Nanobody substitutions against holo-[acyl-carrier-protein] synthase

The target is bacterial holo-[acyl-carrier-protein] synthase.

Target sequence: MIHGIGIDMVAVSRMRDNIDQYGNNFASKILNDHELKEYESVSSPAHYLAKHFAAKEALTKALGTGFRDGISLKNISIHHETSGQPRIVCDGKTREIMSSIGIVSCHLSLSDEKDYAYACVVLEKTHAAGH

Starting nanobody, numbered sequentially like the target: QVQLVESGGGLVQAGDSLRLACAASGITISDVPMGWFRQAPGKEREYIARISDMFGFTYYADSVKGRYTISRDNAKNTAYLQMNSLKPEDTANYYCAARLYSRRPKPGEKYDYWGQGTQVTVSS

Modelled complex:
């Protein structure tokens, strides 16, 4: 049963301008420590940030909450499988809230091009018959 | 349509403080970078301060660093420039500006909208 769907689009130039002005201080507002280690070695920091920010925004839209009540950029992580497939992993208050409303699956699709990153998140929740 | 209106300028003495305001309409200032510029007579426009659209990061030119503070009040849709320890060389017309992130951003894009300016005159 679908709980919600979220879509977000982020201009790469928005990330690039902020990286150019504020460096890793800016990146650390979006990324947790695990993601920051990966970020330091990527070929395009601006695209990496745009994709991660878009994914985290899309998750909060799918939840219907925004970044509040302890849901933060820091307790949402975007992991990449060996195949390159992205996955959302939540911890802290974000995980607690998702569990409390019965979220059992989080599907993420990412795409980017020269100028934009796009994210789509679909959240599934417990069907009563599935207990 | 976007409109930026500066206010709070005037004549002050060296060492005084002023707070400039930039009231915006047609945009939400929390969604865009806001900047302050100044131009003295016969000189090029000088970029002096910026506040990021994200997380409240700021930038200041060396000429004003430590003396000026940029901020914004999202409820009033207004950006501010607090200017302390003013010097005669701070005499200029002060402008606020906003940059809009386009869905199709242009390379090298700078500030898209400008206010009319407010004069600050600092007497020795």
């Amino acid at each position: 049963m679908i709980h919600g769907i979220g879509i977000d689009m982020v201009a790469v130039s928005r990330m690039r301008d902020n990286i150019d002005q504020y460096g890793n201080n800016f990146a650390s507002k979006i990324l947790n420590d695990h993601e920051l280690k990966e970020y330091e070695s990527v070929s395009s920091p601006a695209h990496y940030l745009a994709k991660h920010f878009a994914a985290k925004e899309a998750l909060t839209k799918a939840l219907g909450t925004g970044f509040r009540d302890g849901i933060s950029l820091k307790n949402i992580s975007i992991h990449h499988e060996t195949s390159g497939q992205p996955r959302i992993v939540c911890d802290g208050k974000t995980r607690e809230i998702m569990s409390s409303i019965g979220i059992v699956s989080c599907h993420l699709s990412l795409s980017d091009e020269k100028d934009y990153a796009y994210a789509c998140v679909v959240l599934e929740k417990t069907h009563a018959a599935g207990h | 349509q976007v409109q930026l209106v500066e206010s709070g300028g005037g004549l002050v003495q060296a060492g005084d403080s002023l707070r400039l305001a930039c009231a915006a309409s047609g945009i939400t200032i929390s969604d865009v970078p806001m900047g302050w510029f100044r131009q003295a007579p016969g000189k090029e426009r000088e970029y002096i301060a910026r506040i990021s659209d994200m997380f409240g990061f700021t930038y200041y030119a060396d000429s004003v660093k430590g003396r000026y503070t940029i901020s914004r009040d999202n409820a009033k849709n207004t950006a501010y420039l607090q200017m302390n320890s003013l010097k005669p060389e701070d005499t200029a017309n002060y402008y606020c500006a906003a940059r809009l992130y386009s869905r199709r951003p242009k390379p090298g894009e700078k500030y898209d909208y400008w206010g009319q300016g407010t004069q600050v005159t600092v007497s020795s």

All structures and effects on binding are computed predictions, not laboratory measurements.

Round 1 changes the nanobody's F to D at position 55, Y to Q at position 101 and R to V at position 104. F55 rests against target F26, K29, I30 and L73, Y101 meets target R14, and R104 has no stable partner. Predicted affinity decreases sharply, and the complex cannot be modelled reliably. A charge on a hydrophobic patch may be responsible, but the three effects are inseparable.

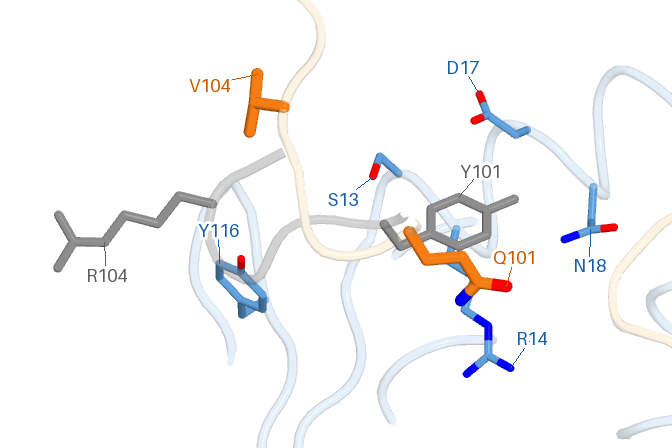
Y to Q at position 101 and R to V at position 104 (old gray, new orange) are overlaid on the parent pose near target R14 and D17 (blue). Throughout, dashed lines are the polar contacts of just the one model drawn; the text follows the consensus of the predictions, so the two can differ.

Round 2 substitutes F to Y at position 57, where the ring contacts target Y22, N25, F26 and K29. The variant is predicted to bind worse. Its placement is uncertain, but the added hydroxyl may suit this largely nonpolar site poorly.

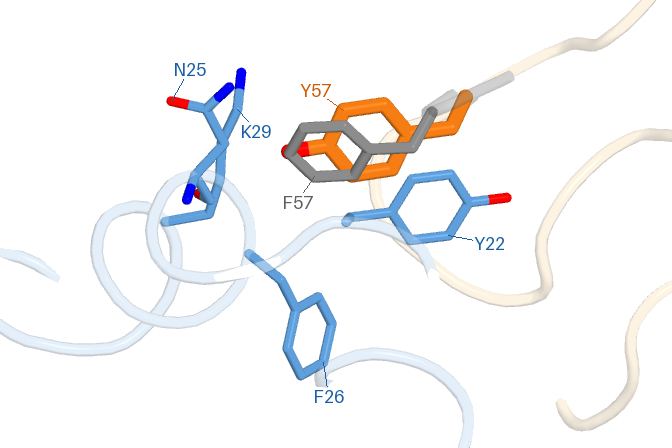
F to Y at position 57, beside target Y22, N25, F26 and K29.

Round 3 tries F to R at position 55, facing target F26, K29, I30 and L73. This is predicted to impair binding severely. No dependable pose emerges; plausibly, a positive charge is unwelcome among hydrophobic side chains and a lysine.

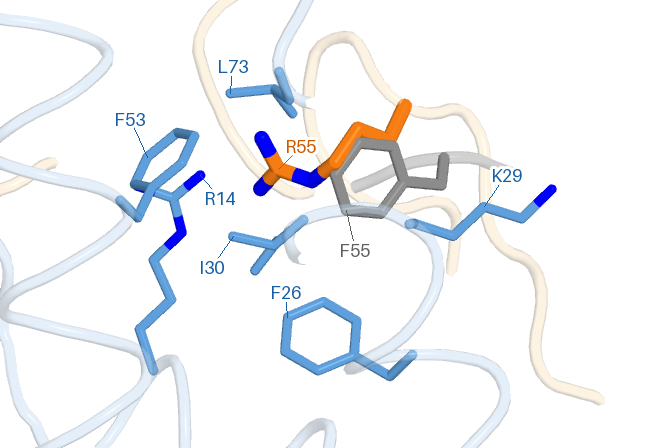
F to R at position 55, near target F26, K29, I30 and L73.

Round 4 makes R to N at position 50, where arginine leans on target Q21. Predicted affinity increases, and this becomes the parent sequence, the basis for further substitutions. N50 hydrogen-bonds to target Y22, binder Y47 and Y59 engage target Q21, and binder R104 gains a salt bridge to target D115. The shorter side chain probably lets its neighbours settle closer.

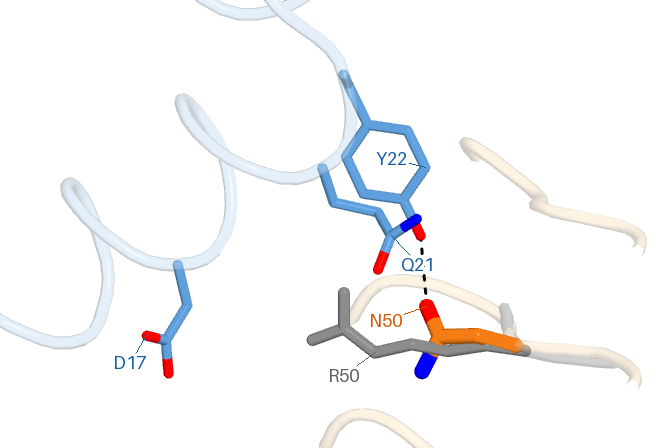
R to N at position 50, with target D17, Q21 and Y22.

Round 5 combines N to F at position 50, S to F at position 52 and R to K at position 104. N50 and S52 hydrogen-bond to target Y22 and N18 respectively, while R104 pairs with target D115. The design is predicted to bind far more weakly, with no trustworthy geometry. Two rings replacing small polar groups could crowd the interface.

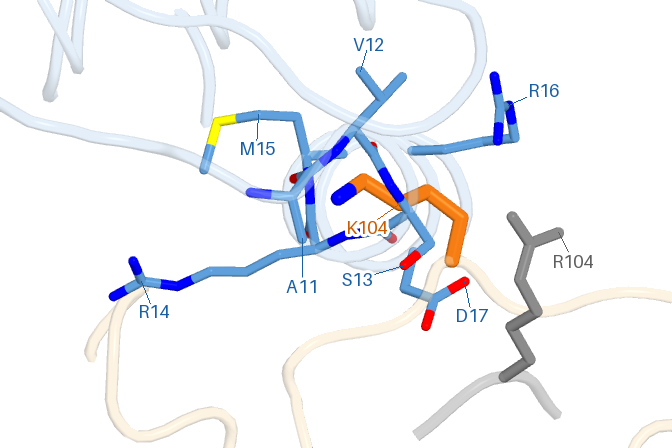
R to K at position 104, overlaid on the parent pose near target S13, R16 and D17.

Round 6 changes F to M at position 55, replacing the ring against target F26, K29, I30 and L73. Predicted affinity decreases greatly. Methionine keeps only K29 and I30, suggesting that hydrophobicity is insufficient without the ring's breadth.

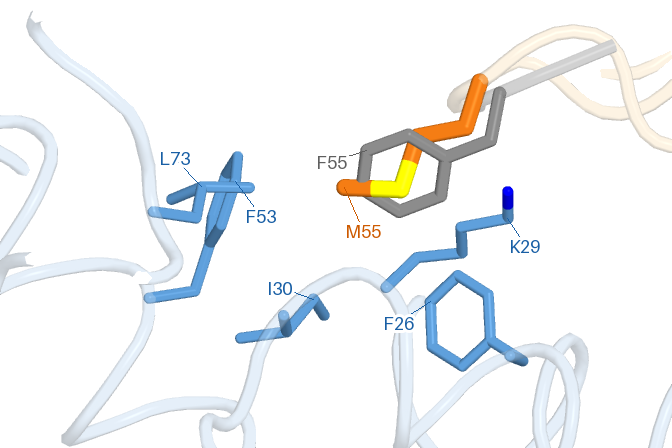
F to M at position 55, facing target F26, K29, I30 and L73.

Round 7 introduces Y to N at position 101. In the parent sequence, this tyrosine lies along target S13, R14 and D17, hydrogen-bonding to the last. The substitution is predicted to impair binding. Asparagine reaches only R14, and binder R104 loses its salt bridge. The lost coverage apparently outweighs a new backbone hydrogen bond between binder S52 and target Y22.

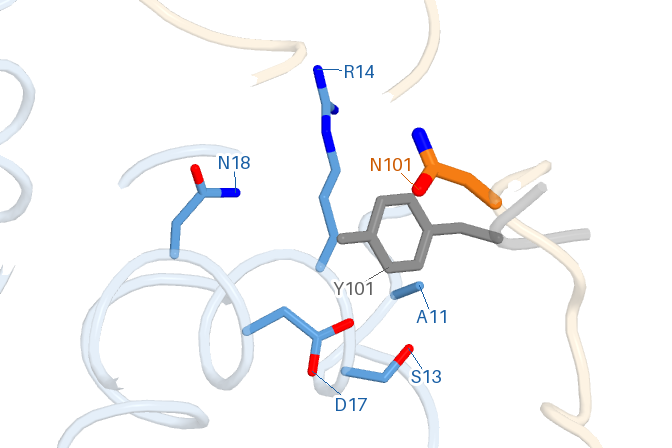
Y to N at position 101, beside target S13, R14 and D17.

Round 8 pairs M to V at position 54 with F to A at position 57. M54 contacts target R14, M15, F26 and F53; F57 covers target Y22, N25, F26 and K29. The pair is predicted to bind much worse and cannot be placed reliably. Shortening both side chains probably leaves gaps, though neither change is isolated.

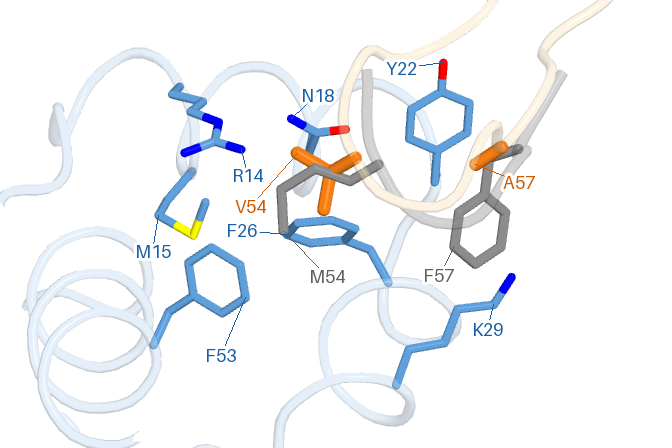
M to V at position 54 and F to A at position 57, near target M15, Y22, F26 and F53.

Round 9 makes F to H at position 55, T to N at position 58 and Y to M at position 101. F55 occupies the hydrophobic patch, T58 grazes target Y22, and Y101 spans target S13, R14 and D17. Predicted affinity decreases steeply, leaving the pose unresolved. Replacing F55 or Y101 could each contribute, judging by earlier single substitutions.

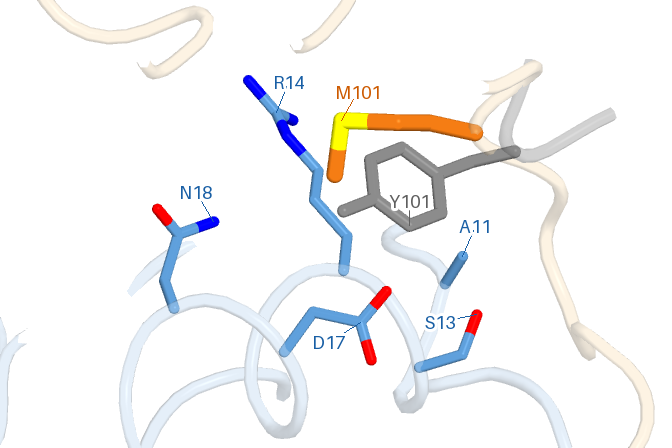
Y to M at position 101, overlaid on the parent pose beside target S13, R14 and D17.

Round 10 brings S to D at position 52, F to D at position 57 and R to L at position 104. S52 and F57 both touch target Y22, and R104 pairs with target D115. This is predicted to impair binding greatly. The new contacts are uncertain, but burying two carboxylates and removing a salt bridge could all be costly.

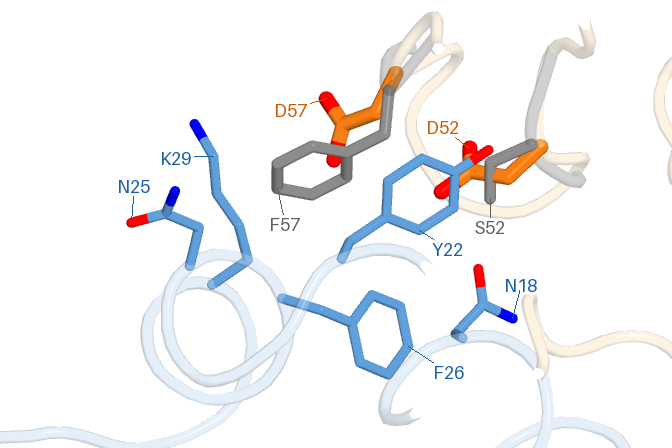
S to D at position 52 and F to D at position 57, overlaid on the parent pose near target N18, Y22 and F26.

Round 11 tries F to E at position 55, against target F26, K29, I30 and L73. The variant is predicted to bind more weakly. Glutamate makes only a backbone hydrogen bond with K29, and binder M54 loses target R14 and M15. Lost packing is the likely cost, though the contacts do not explain why the penalty is smaller than methionine's.

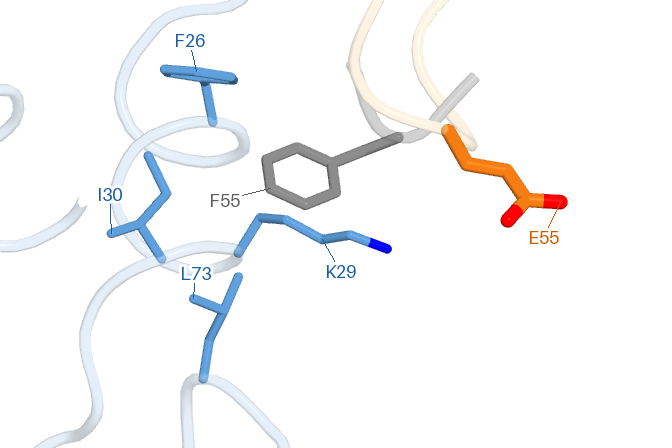
F to E at position 55, with target F26, K29, I30 and L73.

Round 12 revisits F to Y at position 57, now alongside binder N50, where the ring still meets target Y22, N25, F26 and K29. Predicted affinity decreases. Tyrosine retains all four contacts and hydrogen-bonds to the backbone of N25, but that bond may not repay stripping water from the hydroxyl.

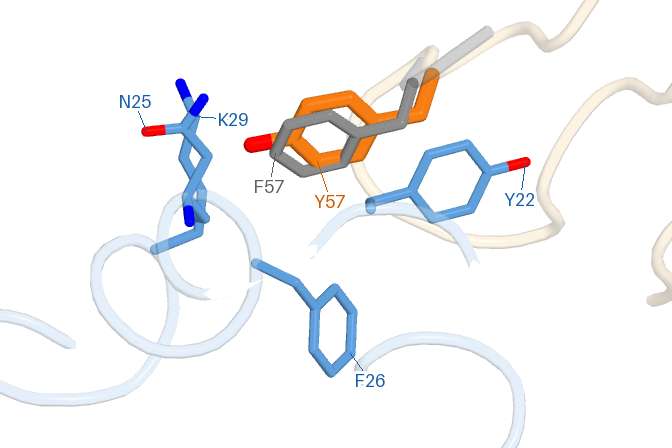
F to Y at position 57, among target Y22, N25, F26 and K29.

Round 13 combines F to K at position 57, on that same surface, with Y to I at position 59, which touches target Q21. The design is predicted to bind far worse, and its orientation is unclear. Lysine may be repelled by target K29, although isoleucine could also contribute.

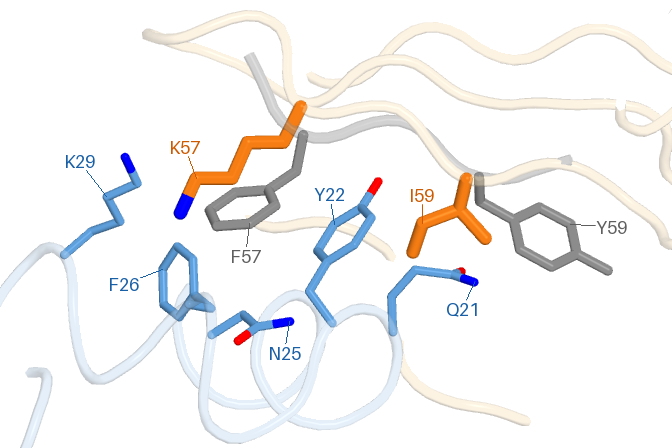
F to K at position 57 and Y to I at position 59, overlaid on the parent pose near target Q21, Y22 and K29.

Round 14 makes F to L at position 57, L to E at position 100 and G to P at position 108. Only F57 has persistent partners: target Y22, N25, F26 and K29. Predicted affinity increases greatly, and all three enter the parent sequence. Leucine keeps those contacts, E100 has no stable partner, and P108 brushes target Q21. Among other shifts, binder Y101 moves its hydrogen bond from target D17 to N18, while binder D53 loses its bond to N18. Leucine may fit better, or proline may stiffen the CDR3 loop, but no substitution can take sole credit.

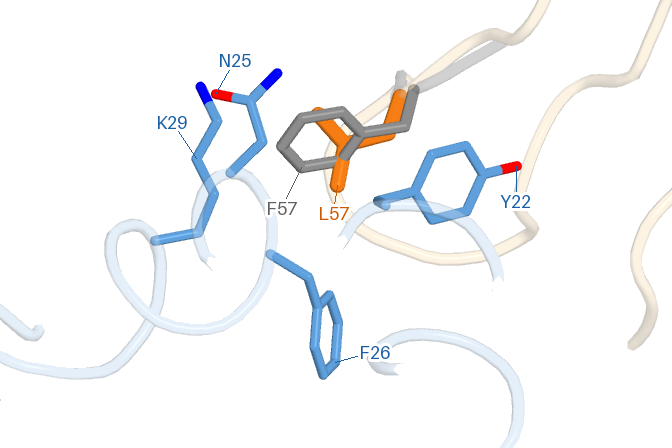
F to L at position 57, beside target Y22, N25, F26 and K29.

Round 15 substitutes S to T at position 102, where serine skims target S13. Predicted affinity is essentially unchanged, so the parent sequence stays. Threonine forms a backbone hydrogen bond with target R16, which seemingly adds little alone.

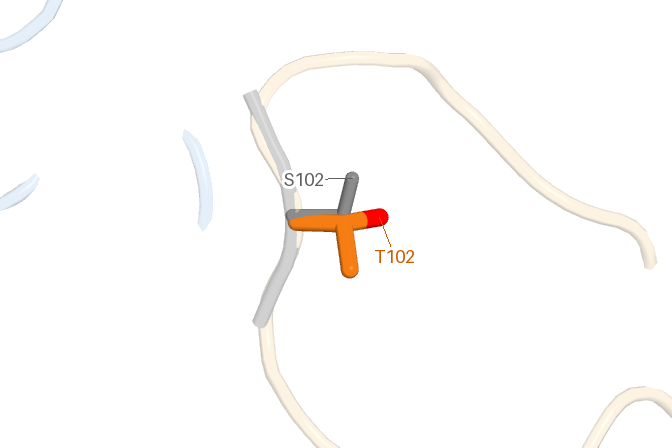
S to T at position 102, with no target residue close enough to draw.

Round 16 pairs S to T at position 102 with R to P at position 103. S102 skims target S13, while R103 has a salt bridge to target D115 and a backbone hydrogen bond with target R16. The pair is predicted to bind more tightly and joins the parent sequence. Both new residues make backbone hydrogen bonds with R16, and proline touches D115 without the salt bridge. Since threonine alone is neutral, proline probably makes the difference, perhaps by restraining the loop.

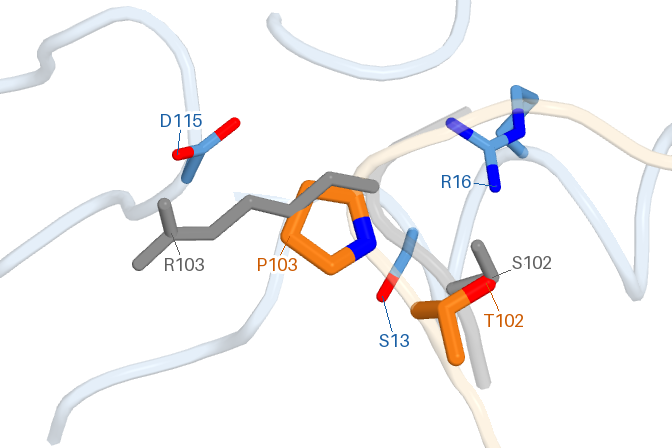
S to T at position 102 and R to P at position 103, near target S13, R16 and D115.

Round 17 changes F to Y at position 55, on the hydrophobic patch, and P to K at position 103, which contacts target R16 and D115. Predicted affinity decreases sharply. Tyrosine keeps the ring's contacts, but binder positions 102 and 103 lose their bonds to R16, and binder L57 loses target K29. A buried hydroxyl, a looser loop or both may be responsible.

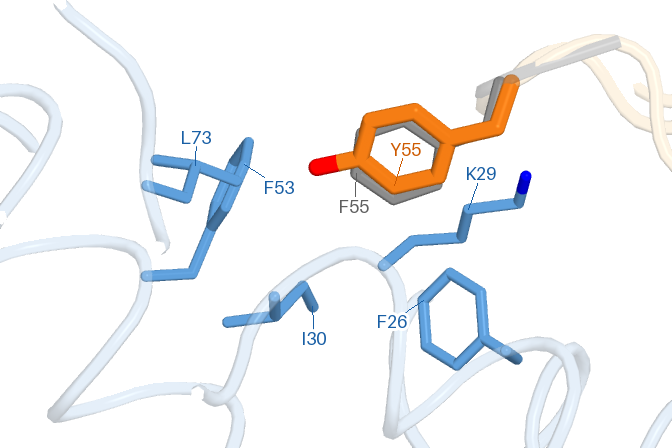
F to Y at position 55, facing target F26, K29, I30 and L73.

The best design comes from round 16 and is predicted to bind far better than the start, with a confidently modelled interface. It carries N50, L57, E100, T102, P103 and P108.

Final sequence: QVQLVESGGGLVQAGDSLRLACAASGITISDVPMGWFRQAPGKEREYIANISDMFGLTYYADSVKGRYTISRDNAKNTAYLQMNSLKPEDTANYYCAAREYTPRPKPPEKYDYWGQGTQVTVSS

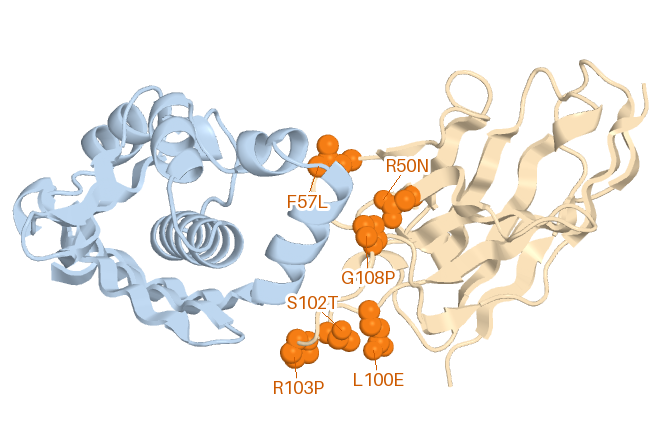
The final complex, with the target pale blue, the binder pale orange and changed side chains as orange spheres.

The predictions favor a hydrophobic CDR2 core of binder M54, F55 and L57 around target F26. Phenylalanine outperforms every replacement tried at position 55, while position 57 accommodates leucine. Charges and hydroxyls are best avoided at both, as is shrinking positions 54 and 57 together.

Around this core, they favor small polar residues at binder positions 50 and 52, hydrogen-bonding to target Y22 and N18, and a broad tyrosine at 101. Binder D53 and R99 form salt bridges with target R14 and D17, though neither is varied. In CDR3, the favored design has T102 and P103 holding target R16 through backbone bonds, with another proline at 108. An extra hydrogen bond alone does not ensure higher predicted affinity.